Q: The target is the ribonuclease P protein component from Eubacteriales: MIMIVSLRKNNEFQRVYKKGTYKAGRYLVMYVLPNKEGINRIGIAAGKKFGNSVQRNRMKRIIREVYRVSREHMAEGYDIIFMARASVRKAKSPNNKLKAVSVPAYHEIEKEMKRLSSALGMLI

The starting nanobody, numbered sequentially along its chain, is: QVQLQESGGGLVQAGGSLRLSCAASGSIISIGQMTWYRQAPGKQREWVATMLSGFGNTYASSVEGRFTLSRDNAKNTVYLQMNSLKPEDTAVYYCNLKRRGVDYWGQGTQVTVSS

Co-folded model of the target and the binder:
């Protein structure tokens, strides 16, 4: 039974944004900052530029679930923020109208989180 | 497949020092994450210190400034130098190696600090 501990306070997020090391991908920016807790603490951010509240909540759930499955292969002792990047790629629809920002699929987030984690030296 | 063996525990007076060792079988210590925990009777296991990739190590606030992690990769061994010991440091100390989703644990070494 693996419990995920979350960052909760704005000052915790700001410390990671300001002092952390990060890598950006197509869908995510991943920040990491050593902590003194002995465990990972996770923040997930999806701003209004990403999409409406339904899209933002779906993205956050995907990120959280991908992390939950992946965490056993990650180093511990870090505050980690996953920031959803706004998608600028507009999908073609059957009637050739532009769509609103689409939420990436689970497997797309999974692949990218692994790549960013590896680039940050977080995979063990 | 990986075996960890702690050593170096014992009885020491308050203010004294001990160095714990955690020896791992094989050459795995450099590609996993090593952590020390401790457990006093009737208490939950408590995080003590973690070796981080790159530079730096992290320590619980109760031991920071008194305990120091180091390693000898040639001997596949991690050390916990414990200075200025206090009675509240009395516990069984465990080393842990995390690698590829598996946690490996040693049997533990008893540290007893008398007043």
């Amino acid at each position: 039974m693996i419990m995920i501990v979350s960052l909760r306070k704005n000052n915790e997020f700001q410390r990671v944004y300001k002092k952390g090391t990060y890598k950006a991908g197509r869908y995510l920016v991943m920040y990491v900052l050593p902590n003194k807790e002995g465990i990972n603490r996770i923040g997930i951010a999806a701003g209004k530029k990403f999409g409406n509240s339904v899209q933002r909540n779906r993205m956050k759930r995907i990120i959280r679930e991908v992390y939950r499955v992946s965490r056993e292969h990650m180093a511990e002792g870090y505050d980690i923020i996953f920031m959803a990047r706004a998608s600028v790629r507009k999908a073609k629809s059957p009637n050739n109208k532009l769509k609103a920002v689409s939420v990436p699929a689970y497997h797309e987030i999974e692949k990218e989180m692994k790549r960013l984690s590896s680039a940050l030296g977080m995979l063990i | 497949q990986v075996q960890l063996q702690e050593s170096g525990g014992g009885l020491v007076q308050a203010g004294g020092s001990l160095r714990l060792s955690c020896a791992a079988s094989g050459s795995i210590i450099s590609i996993g994450q090593m952590t020390w925990y401790r457990q006093a009777p009737g208490k939950q296991r408590e995080w003590v210190a973690t070796m981080l990739s790159g530079f730096g190590n992290t320590y619980a606030s109760s031991v920071e400034g008194r305990f120091t992690l180091s390693r000898d990769n040639a001997k596949n061994t991690v050390y916990l130098q414990m200075n200025s010991l206090k009675p509240e440091d009395t516990a069984v100390y465990y080393c842990n190696l995390k690698r590829r989703g598996v946690d490996y644990w040693g049997q533990g070494t008893q540290v007893t600090v008398s007043s």

A: All structures and binding effects here are model predictions, so experiments might show otherwise.

Q: What happens to affinity when S30G is introduced into the nanobody?

A: Predicted affinity falls sharply, and the complex can no longer be modelled reliably. S30, in CDR1, has no stable contact with the target, so contacts don't explain this. Glycine may make the loop too flexible.

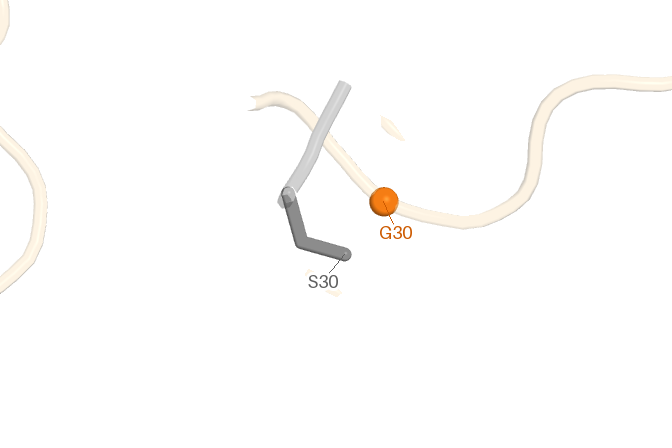
S30G overlaid on the earlier pose, with no target residue close enough to draw; close-ups show old side chains in gray, new ones in orange and target residues in blue. These views use one predicted model apiece and draw its polar contacts as dashes; a bond that most other predictions lack is treated as absent in the text.

Q: In which direction does L52A/S53M push binding?

A: Downward, the model predicts. In CDR2, L52 rests against target P34 and Y78, and alanine loses both. M53 only grazes target Y78, G121 and I124, while binder F55 gains contact with target V32. Lost hydrophobic packing is a likely cause, though neither substitution is tried alone.

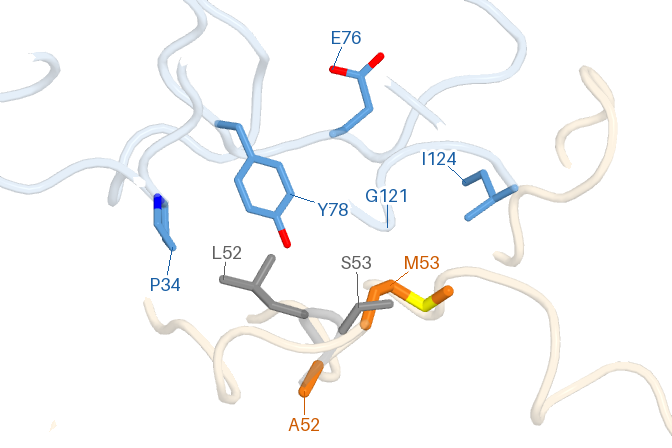
L52A/S53M with target P34, E76, Y78, G121 and I124.

Q: Does the G101D candidate retain, exceed or fall short of the current lead's binding?

A: It falls far short in the prediction. G101, in CDR3, makes a backbone hydrogen bond with target E72. Aspartate loses that bond and puts a negative charge beside the glutamate. The likely repulsion seems to outweigh new packing by binder Q33 and F55.

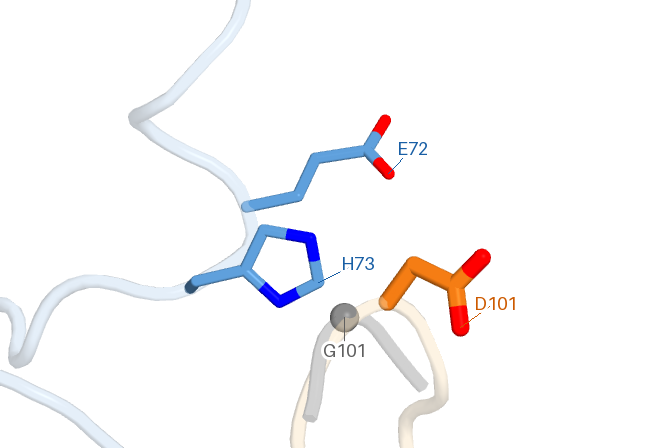
G101D with target E72 and H73.

Q: With K98Y, would the binder hold on more firmly?

A: No, far less firmly as modelled, with no dependable pose. K98, in CDR3, hydrogen-bonds to the backbone of target R71 and M74, lies against E72 and I124, and forms a salt bridge with E76. A bulky, neutral ring probably cannot reproduce that network.

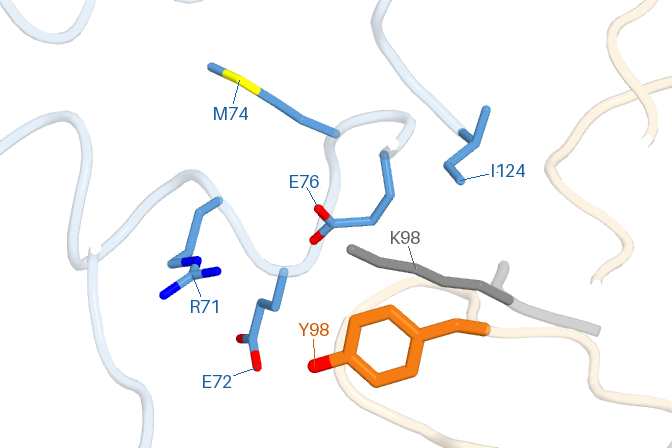
K98Y overlaid on the earlier pose, with target R71, E72, M74, E76 and I124.

Q: Before I order K98E, does it hurt binding?

A: Yes, predicted binding suffers badly, and the placement is again uncertain. Glutamate cannot donate lysine's hydrogen bonds and would face the target's acidic E72 and E76. Both replacements suggest that this site favors a positive charge.

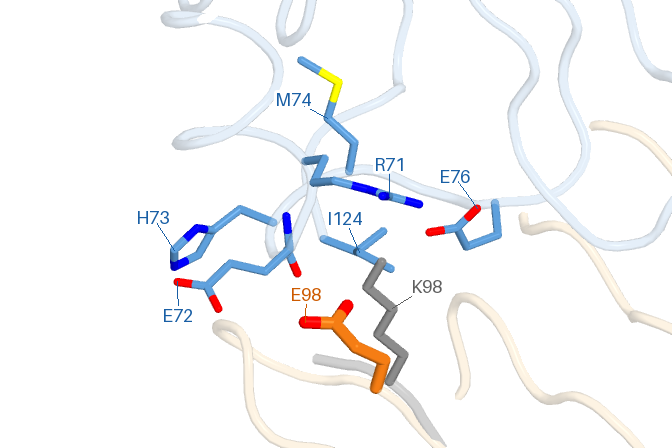
K98E overlaid on the earlier pose, with target R71, E72, H73, M74, E76 and I124.

Q: What does S53D/T58D do to affinity?

A: Computed affinity drops steeply, and no trustworthy pose emerges. These CDR2 residues only brush the target, S53 at Y78 and T58 at N35. Two charges may be costly to shield from water there, but such light contacts don't settle the cause.

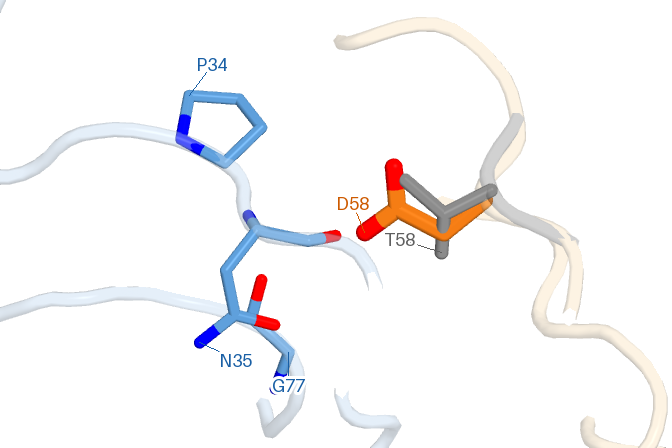
T58D overlaid on the earlier pose, with target P34, N35 and G77.

Q: Which way does Q33W move binding?

A: Far downward in the model, leaving the pose in doubt. Q33, in CDR1, fits against target A75 and E76 and hydrogen-bonds to the E76 backbone. Tryptophan may be too large for that spot.

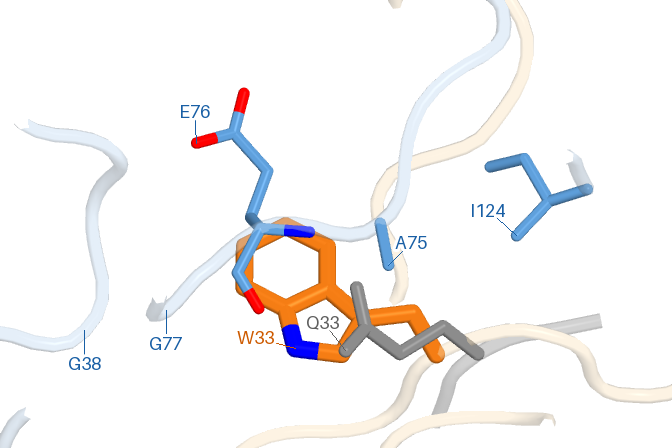
Q33W with target G38, A75, E76, G77 and I124.

Q: How does Q33R/R99S compare with the current lead?

A: It is predicted to fall far short, without a reliable pose. R99, in CDR3, merely skims target I124, so losing Q33's fit and hydrogen bond is the likelier cause, although the pair doesn't isolate it. Offering arginine near target E76 is apparently not enough.

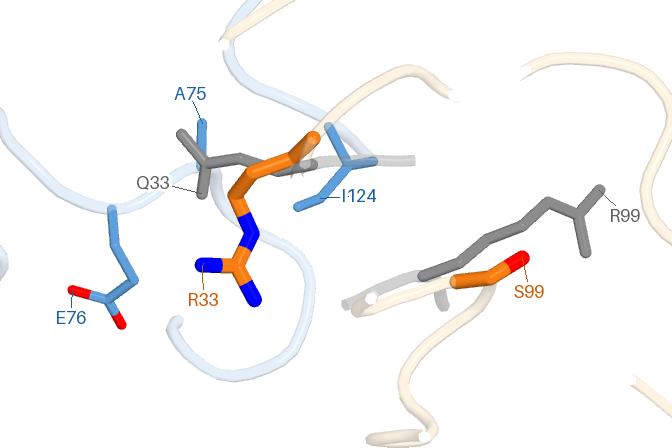
Q33R/R99S overlaid on the earlier pose, with target A75, E76 and I124.

Q: Would G101R give a firmer hold?

A: No, the predicted hold is weaker. Arginine leans on target E72 without forming a salt bridge, and the backbone hydrogen bond disappears. Since both charges do worse than glycine, the loop may have little room for a side chain here.

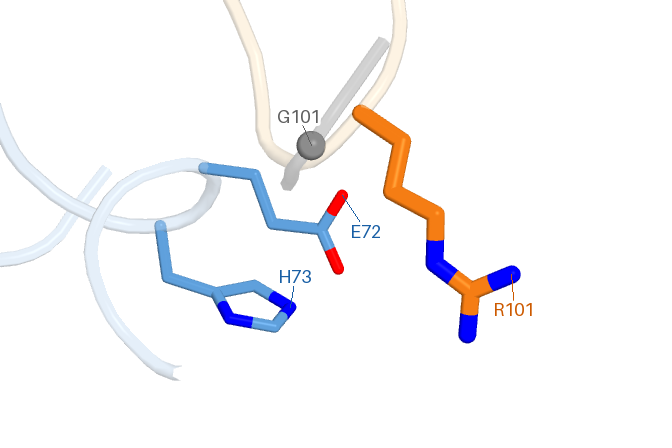
G101R with target E72 and H73.

Q: Does D103K hurt binding?

A: No, it is predicted to help. D103, in CDR3, has no lasting target contact, whereas lysine reaches target E76 and forms a salt bridge. That glutamate now pairs with two binder lysines, which plausibly explains the gain. This candidate becomes the current lead.

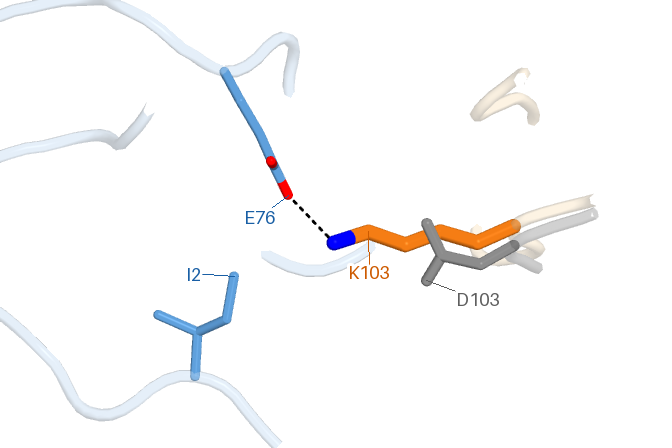
D103K with target I2 and E76.

Q: What happens to affinity with Y59F?

A: Predicted affinity holds steady. Either ring at this CDR2 position only grazes target K36, so the hydroxyl seems to contribute little. The current lead keeps its tyrosine.

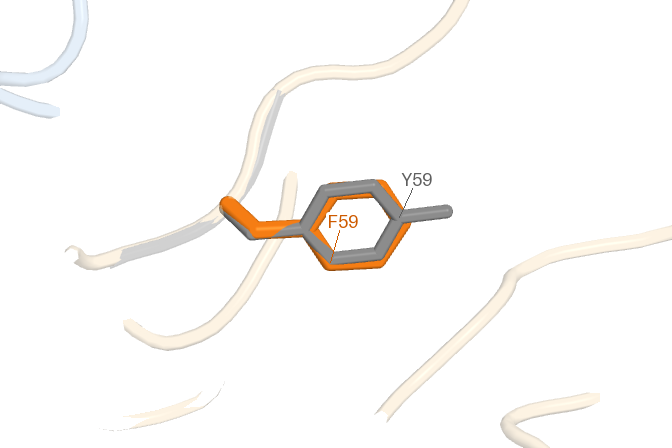
Y59F, with no target residue close enough to draw.

Q: Where does G101K push binding?

A: Downward, by the prediction. Lysine sits against target E72, but the backbone hydrogen bond goes, as does binder K98's packing on E72. This fits the idea that a side chain here disturbs the loop.

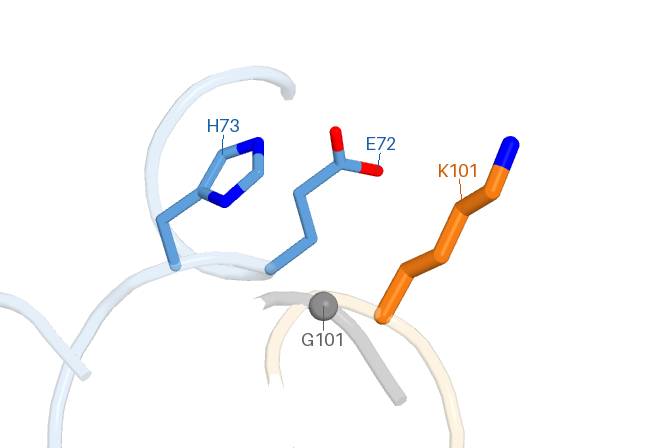
G101K with target E72 and H73.

Q: Does I31K/F55Y retain, exceed or fall short of the current lead's binding?

A: It exceeds it in the model. In CDR2, Y55 keeps phenylalanine's packing on target P34 and Y78 and adds a hydrogen bond to the L120 backbone. In CDR1, K31 just brushes target I124, where isoleucine had no stable contact. Framework E64 also gains packing on target K36. The new hydrogen bond is an appealing explanation, but the credit can't be divided. Both substitutions carry forward.

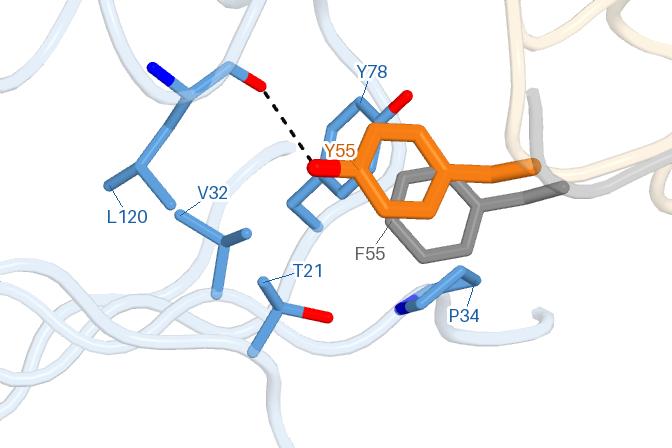
F55Y with target T21, V32, P34, Y78 and L120.

Q: Would the binder grip more firmly with R99Y?

A: No, about as firmly, the model suggests. Tyrosine, like arginine, only skims target I124, so this side chain seems to matter little. The current lead is unchanged.

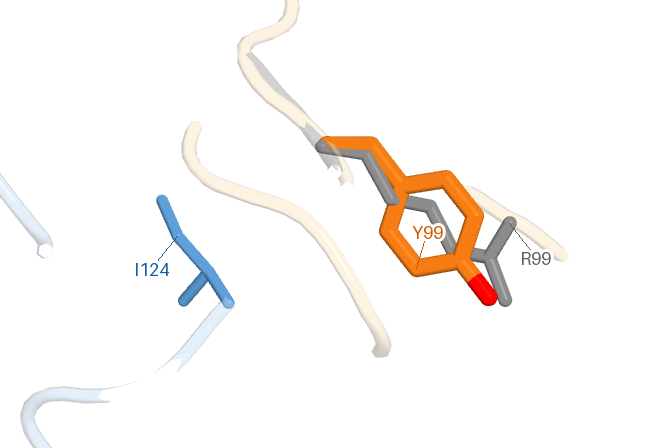
R99Y with target I124.

Q: Before G56P goes on the order sheet, does it harm binding?

A: No, predicted binding improves. G56, in CDR2, has no steady contact, while proline nestles against target P34 and may stiffen the loop. Binder Y55 gains packing on target M122, and K98 adds a hydrogen bond to the E72 backbone. In exchange, L52 leaves P34, E64 loses its packing on K36, and G101 loses its bond to E72, which is evidently dispensable in this arrangement. The candidate becomes the current lead.

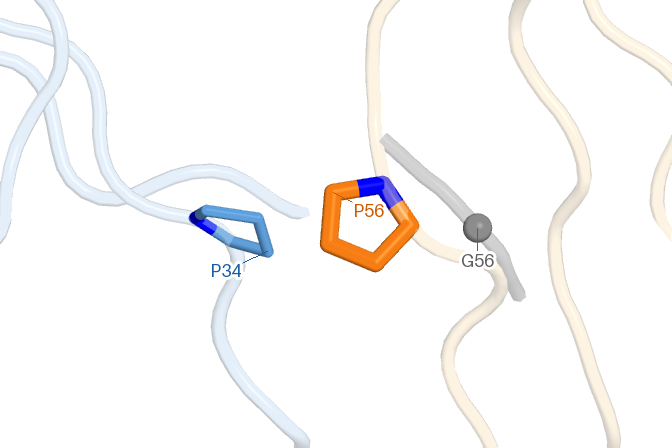
G56P with target P34.

Q: How does affinity respond to K98N/R99L?

A: Predicted affinity falls. Short, neutral N98 keeps only the contact with target I124, giving up the E76 salt bridge and the hydrogen bonds to R71, E72 and M74. L99 still just grazes I124, and binder R100 gains packing there. Given the earlier candidates, losing the lysine is the probable cause.

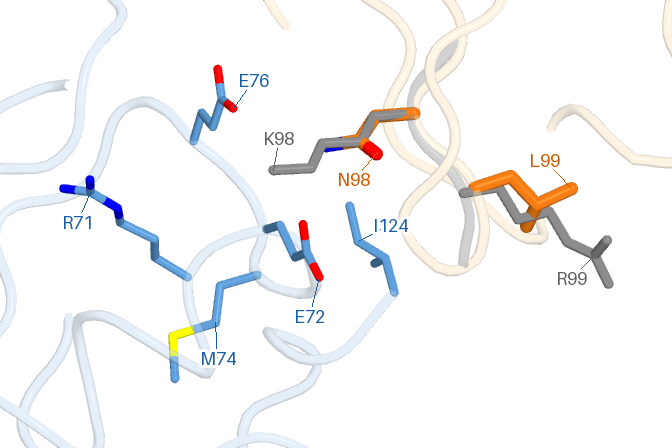
K98N/R99L with target R71, E72, M74, E76 and I124.

Q: In which direction does R99Y/R100E move binding?

A: Neither; the prediction stays about level. Y99 still skims target I124. In CDR3, E100 loses R100's backbone hydrogen bond with I124 and only brushes target H73 and I124. Binder G101 takes up a backbone bond with I124 and Q33 gains packing there, which may compensate. The pair is not kept.

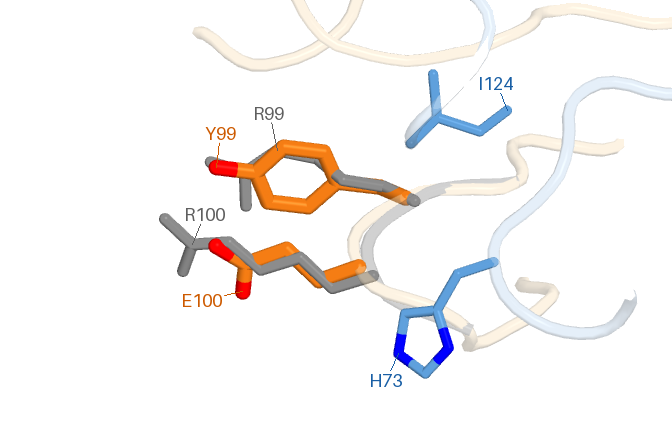
R99Y/R100E with target H73 and I124.

Q: Which design is best overall?

A: The one carrying I31K/F55Y/G56P/D103K, which has a confidently modelled interface and is predicted to bind far better than the start. Its sequence is: QVQLQESGGGLVQAGGSLRLSCAASGSIISKGQMTWYRQAPGKQREWVATMLSGYPNTYASSVEGRFTLSRDNAKNTVYLQMNSLKPEDTAVYYCNLKRRGVKYWGQGTQVTVSS

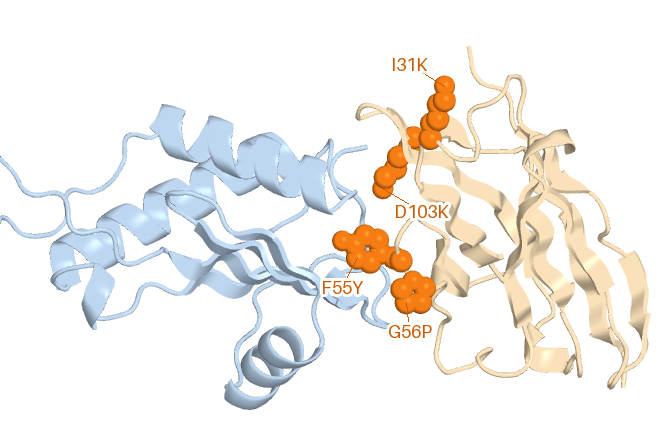
The final complex, with the target in pale blue, the binder in pale orange and the side chains that differ from the start as orange spheres.

Q: What does this target want from a binder?

A: The predictions favor lysines at binder positions 98 and 103, both pairing with target E76, with K98 also bonding to the backbone of target R71, E72 and M74. They favor glutamine at 33 against target A75 and E76.

On the surface around target V32, P34 and Y78, they favor hydrophobic packing from CDR2: leucine at 52, proline at 56, and tyrosine at 55, whose hydroxyl can reach the target's L120 backbone. Framework W47 on target K36, E37 and G38, and E64's salt bridge with K36, complete the modelled interface, though neither is varied. Binder positions 59, 99 and 100 tolerate some change.

The predictions argue against replacing binder K98, enlarging Q33, putting glycine at 30, or adding aspartates at 53 and 58 together. They also favor keeping glycine at 101, where every charged replacement does worse, especially an acid beside target E72.